Researcher: The site on this MATH domain-containing protein from Oryza mixes exposed strands, charged side chains and nonpolar patches, so a binder must make up for the water it displaces from very different groups.

The target sequence is: MSSIAWNLTEAISAVHDFKVNGYSATKAGRDGDFRSNRLTVGGYEWEIHYNPVLGNYRIAFKVVFLGPVRSGSVRASFRCRLMQYSTSHWCDINGNKHEIYSTAYWRDASGSKHECKEETVSHNFMFSEESSRWVGLMKHSDLESNSSILADDSFRVRCVIAVLKDQQ

The starting minibinder is: GSRYDVEVSDESPSEARVTVRDLDTPDGEVVMEFFVPADVIDGEVEEPVPLDDDTVEVRIRRPDGRPPLSAVLHL

In silico complex, binder last:
Amino acid sequence: MSSIAWNLTEAISAVHDFKVNGYSATKAGRDGDFRSNRLTVGGYEWEIHYNPVLGNYRIAFKVVFLGPVRSGSVRASFRCRLMQYSTSHWCDINGNKHEIYSTAYWRDASGSKHECKEETVSHNFMFSEESSRWVGLMKHSDLESNSSILADDSFRVRCVIAVLKDQQ
Amino acid sequence: GSRYDVEVSDESPSEARVTVRDLDTPDGEVVMEFFVPADVIDGEVEEPVPLDDDTVEVRIRRPDGRPPLSAVLHL
């Protein structure tokens, strides 16, 4: 017999994996931010934006609310993390191999382990095209020196949008 | 036992998170964290099998009796 915990709050979340190809070109370009396709989470529409040159030294991501605008605000959180090649794989029931990308880690000169940043930002969205603050993930210098994260001028990021459900 | 501890947990409705810790470190450092289809949630993780010096096979039994998920991890 199982027990059921009562949830004080509920959220609807979805995971979005992206590959950024042509990192060097995105960094050199003049066009500003890059945008995902529209994403539907929690009954609302979103975009994830990529800034290749936040502060002229970092890659960064944010979430943008696209509506629909209703009465009250939409409370949501956004987090993202870099993924790295692991040369590992798993096999599905048909025997097909799937490459494994792992959450990125690296060690500094002192031996301290660093996650390639996973930062959560939260925001109360009230207007269409309102954005969260930027999540700065990694300095260009660190990214460019790490071939397990930046390979073939490409890197991968895993993003999660979580939307707090309206109370009833 | 095995040098590596493998844990399966919820990530989303469609995915499970697999976390691999190295028990030869003082705090069981996470050495790999990755995502697979959610059908392995509540599955049994078989003891990891070394394949060579830096490679381990991990099998996760699905609770519905379908063939286990097999992974070859380069650690």

Modeller: All structures and binding changes here are computed predictions, not laboratory measurements. Each design is built on, and compared with, the best so far, the current lead.

Researcher: What does E29K+F35M do? Binder Glu29 pairs with target Arg107 and touches Lys113, while binder Phe35 rests against target Met83 and Arg158.

Modeller: It is predicted to weaken binding greatly, and no reliable bound arrangement emerges. Reversing a charge near basic residues or losing the aromatic ring could each be responsible.

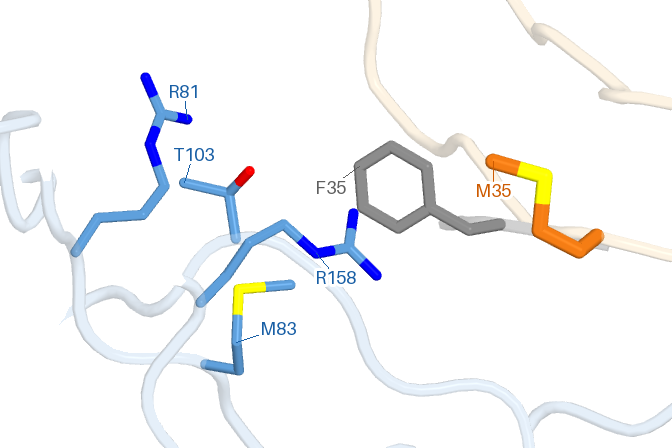
F35M is shown with target Arg81, Met83, Thr103 and Arg158, with the old side chain gray, the new one orange and target residues blue. Throughout, dashed lines are the polar contacts of just the one model drawn; the description keeps to bonds found in a majority of the models.

Researcher: And S12V+P67I? Binder Ser12 grazes target Val15, and Pro67, in a binder loop, lies against target Ile93.

Modeller: The pair is predicted to strengthen binding and becomes the current lead. Val12 settles against target Ser13 and Val15, Ile67 only brushes target Asp92 and Ile93, and binder Val40 gains contact with target Trp90. Added nonpolar packing may explain the gain, though neither substitution can be credited alone.

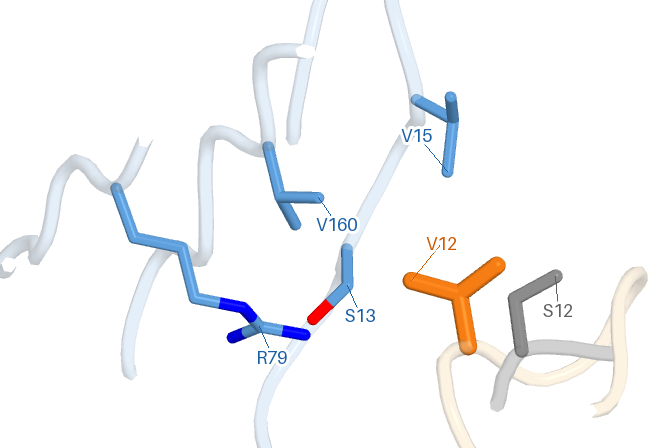
S12V is shown with target Ser13, Val15, Arg79 and Val160.

Researcher: Binder Leu73, on strand 6, only skims target Ser88 and Ile100. What about L73Y?

Modeller: It is predicted to be very damaging. The binder can no longer be placed with confidence. Tyrosine may be too bulky here, but leucine's light target contacts do not explain so large an effect.

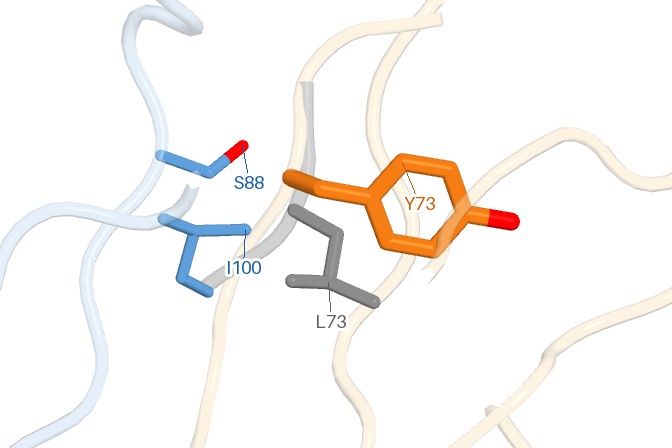
L73Y is shown with target Ser88 and Ile100.

Researcher: In the current lead, Phe35 on strand 3 lies against target Arg81, Met83 and Arg158. How does F35Q fare?

Modeller: Binding is predicted to weaken sharply. Gln35 touches and hydrogen-bonds to Arg158 but loses the other partners, and binder Glu29 and Val30 lose their target contacts too. A polar amide seems a poor replacement for a ring covering methionine and arginine side chains.

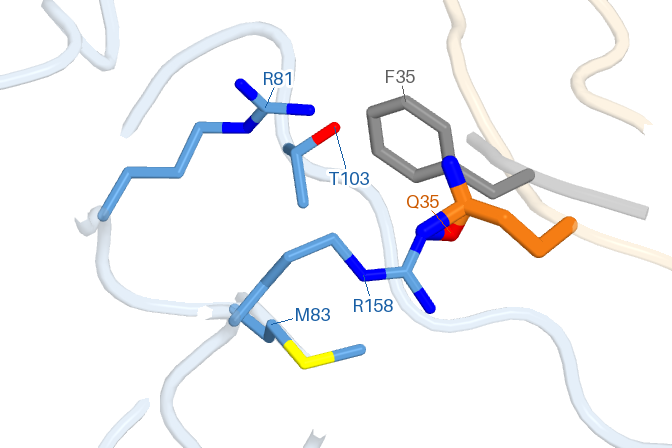
F35Q is shown with target Arg81, Met83, Thr103 and Arg158.

Researcher: What of E11D? Binder Glu11, on strand 1, now forms salt bridges with target Arg79 and Arg81, close to target Glu118.

Modeller: It is predicted to be advantageous, and joins S12V+P67I in the current lead. Asp11 pairs with target Arg79 and Arg158, still near the like-charged Glu118. The shorter side chain probably positions its charge better among the arginines.

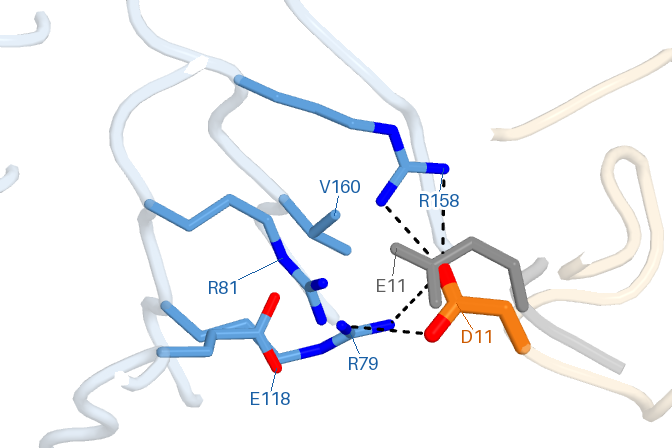
E11D is shown with target Arg79, Arg81, Glu118 and Arg158.

Researcher: And E15K+V31A? Binder Glu15, on strand 2, pairs with target Arg158, and binder Val31 lightly contacts target Lys113.

Modeller: Together they are predicted to weaken binding severely. The binder shifts, neither new residue holds a steady target contact, and binder Asp11 loses its salt bridges. Repulsion between lysine and Arg158 is plausible, but V31A may contribute.

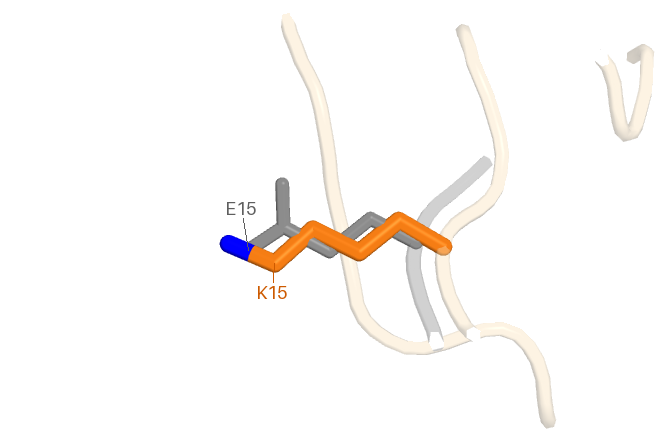
E15K is shown with the old binder laid onto the new pose and no target residue near enough to draw.

Researcher: Binder Glu33, on strand 3, forms a salt bridge with target Arg81 and hydrogen bonds with Ser102 and Thr103. What happens with E33L?

Modeller: That is predicted to weaken binding. Leu33 keeps the backbone hydrogen bonds but gives up the salt bridge and the side-chain bond to Thr103. The carboxylate therefore appears useful, despite target Glu115 nearby.

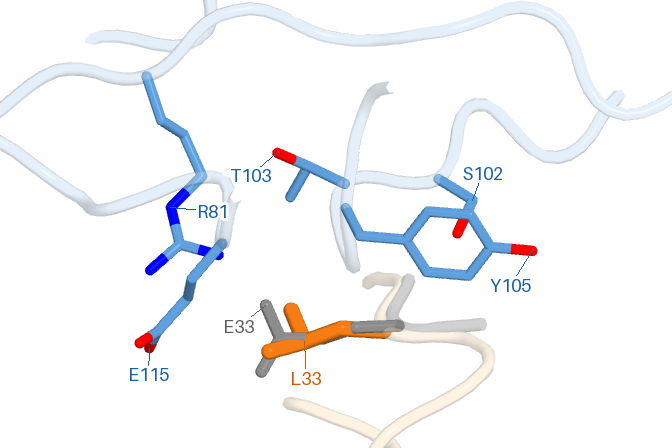
E33L is shown with target Arg81, Ser102, Thr103 and Glu115.

Researcher: What about E15W+F35H? Both original binder residues engage target Arg158, and Phe35 also covers Arg81 and Met83.

Modeller: This design is predicted to be highly damaging. Trp15 meets target Val15 and His35 hydrogen-bonds to Arg158, but that arginine loses its salt bridges to binder positions 11 and 15. Lost charge pairing and lost packing against Met83 may both matter.

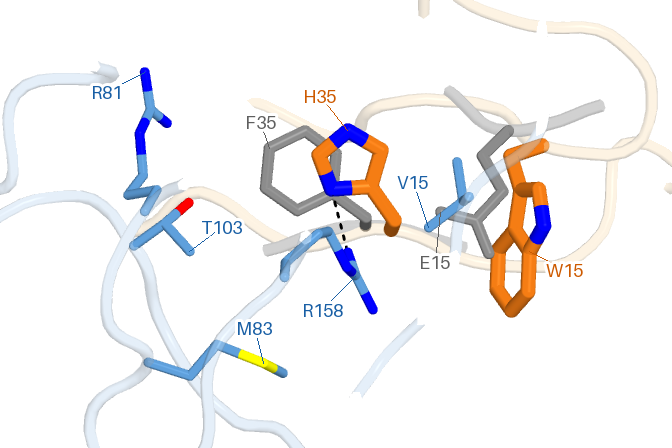
E15W+F35H is shown with target Val15, Arg81, Met83 and Arg158.

Researcher: How does E33H+P37L fare? Binder Glu33 pairs with target Arg81, and binder Pro37 sits against target Trp90.

Modeller: A large weakening of binding is predicted, with no dependable placement on the target. Histidine lacks the negative charge, and leucine lacks proline's compact, rigid ring. Either could be the cause.

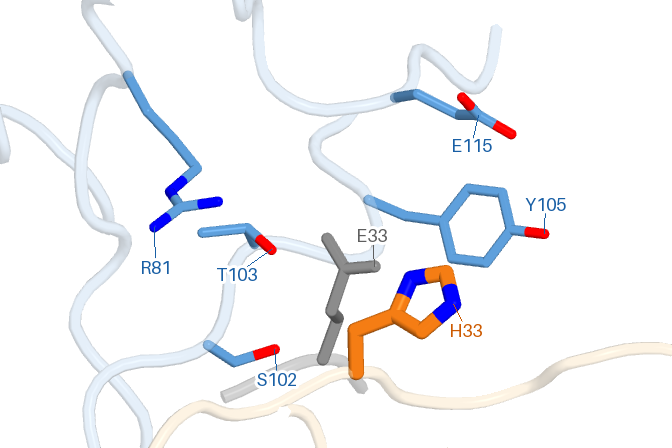
E33H is shown with target Arg81, Ser102, Thr103 and Glu115.

Researcher: And V12T+S70V? Binder Val12 now touches target Ser13 and Val160, while binder Ser70 bonds backbone to backbone with target Cys91.

Modeller: The combination is predicted to be damaging. Thr12 touches target Val15 and Val160, Val70 keeps the backbone bond, and binder Val40 loses contact with target Trp90. A hydroxyl may suit the valine patch less well, though the substitutions' effects cannot be separated.

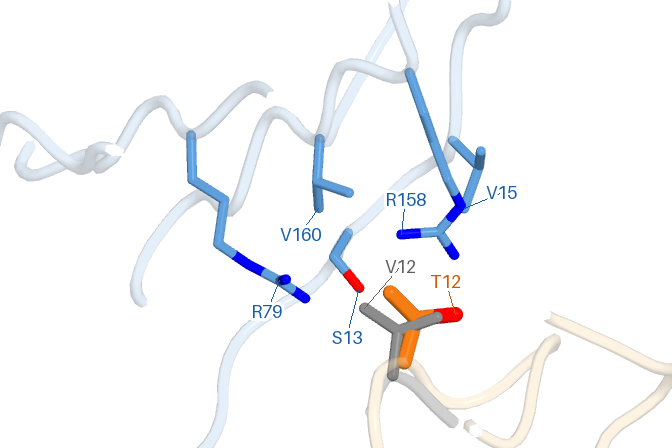
V12T is shown with target Ser13, Val15 and Val160.

Researcher: Binder Val40, in a loop, and Ala71, on strand 6, both contact target Trp90. What does V40A+A71E do?

Modeller: It is predicted to weaken binding greatly. The modelled complex is too uncertain to assign contacts. Trimming valine could remove packing around the tryptophan, while glutamate could force a charge against its ring.

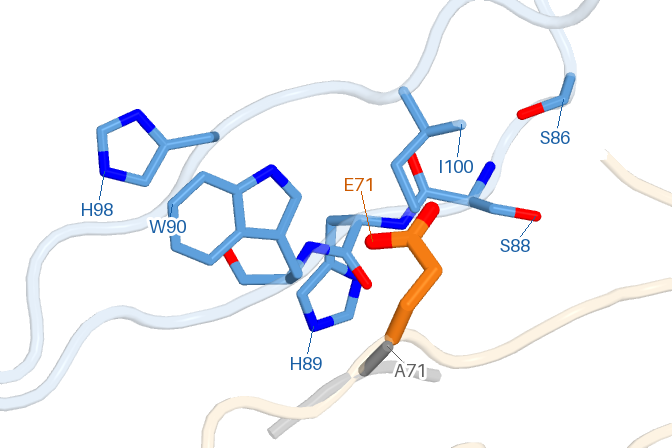
A71E is shown laid onto the earlier design's pose, with target Ser88, His89, Trp90 and Ile100.

Researcher: What about S70R, where the binder's backbone pairs with target Cys91?

Modeller: It is predicted to be tolerated, leaving binding about the same, so the current lead keeps serine. Arg70 makes the same backbone bond, which probably depends little on the side chain.

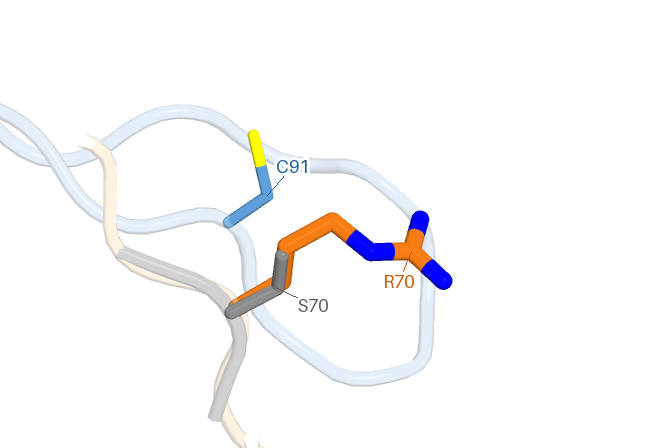
S70R is shown with target Cys91.

Researcher: And L73E, at the binder leucine that brushes target Ser88 and Ile100?

Modeller: Predicted binding weakens drastically, and no trustworthy complex emerges. Since tyrosine and glutamate fare alike, leucine's size and nonpolar character may support the binder's own structure, although the target contacts cannot establish that.

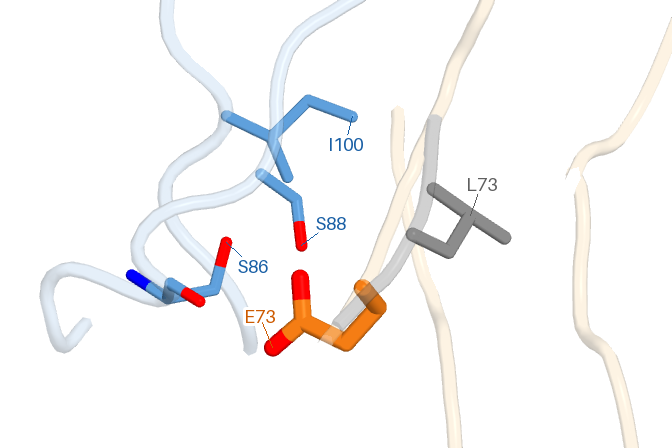
L73E is shown laid onto the earlier design's pose, with target Ser86, Ser88 and Ile100.

Researcher: How about D11Y+E33D? Binder Asp11 pairs with target Arg79 and Arg158, and binder Glu33 with target Arg81.

Modeller: These are predicted to weaken binding. Tyr11 hydrogen-bonds to target Glu118 and leans on Arg158 and Val160, while Asp33 still bonds to target Thr103. Neither position retains a salt bridge, and the new contacts apparently fail to compensate.

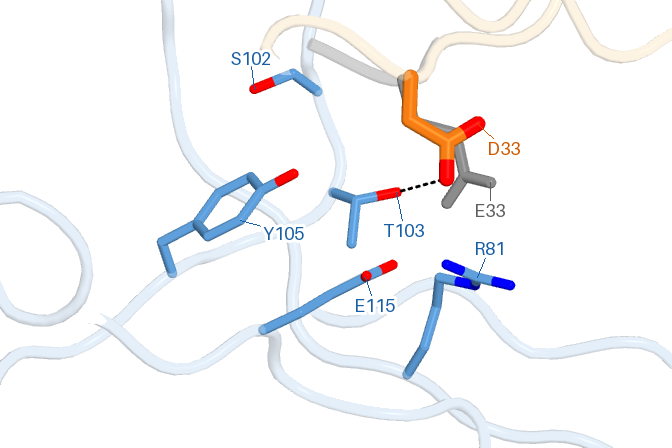
E33D is shown with target Arg81, Ser102, Thr103 and Glu115.

Researcher: And F35T+L69M? Binder Phe35 covers target Arg81, Met83 and Arg158, and binder Leu69 touches target Trp90.

Modeller: The pair is predicted to be severely damaging. Met69 still reaches Trp90, whereas Thr35 keeps only Arg158, adding a hydrogen bond. The resemblance to F35Q points to the lost ring, without clearing L69M.

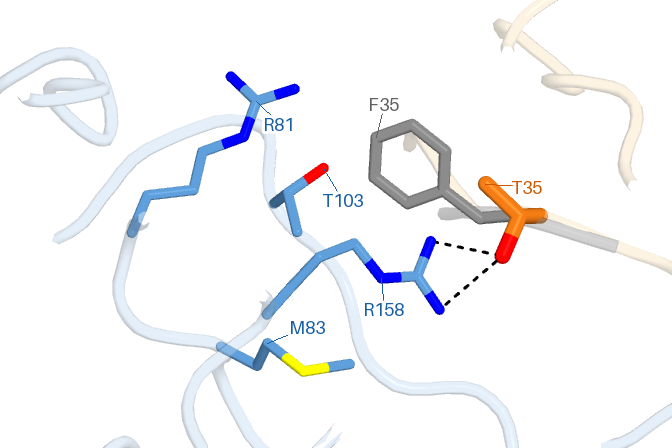
F35T is shown with target Arg81, Met83, Thr103 and Arg158.

Researcher: Which design comes out best overall?

Modeller: The one carrying E11D+S12V+P67I. It is predicted to bind far more strongly than the start, with a confidently modelled interface.

Its sequence is: GSRYDVEVSDDVPSEARVTVRDLDTPDGEVVMEFFVPADVIDGEVEEPVPLDDDTVEVRIRRPDGRIPLSAVLHL

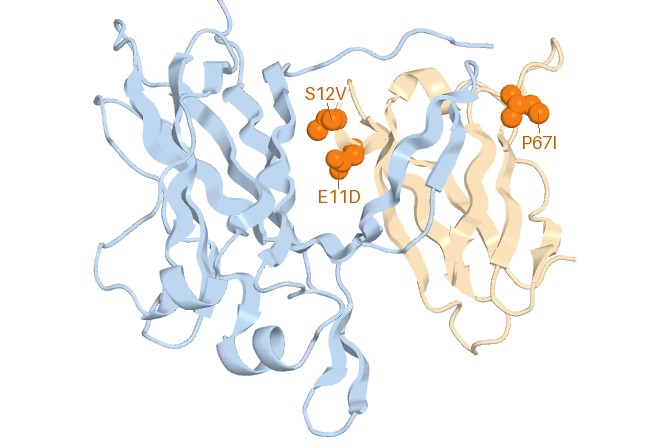
The final complex is shown with the target pale blue, the binder pale orange and side chains that differ from the start as orange spheres.

Researcher: So what does this target want from a binder?

Modeller: The predictions favor acids facing target Arg79, Arg81 and Arg158: binder Asp11, Glu15 and Glu33, with side-chain length mattering at least at position 11. They also favor binder Phe35 over target Met83 and the neighbouring arginines, and probably valine at binder position 12.

Around target Trp90, they favor a nonpolar cluster of binder Val36, Pro37, Val40, Leu69 and Ala71, though none is varied alone. Backbone bonds join binder positions 33, 70 and 72 to target Thr103, Cys91 and His89, and position 70 accepts serine or arginine.

The predictions argue against removing or reversing those acidic charges, trading Phe35 for a polar side chain, replacing Leu73 with tyrosine or glutamate and, less certainly, putting a charge against target Trp90.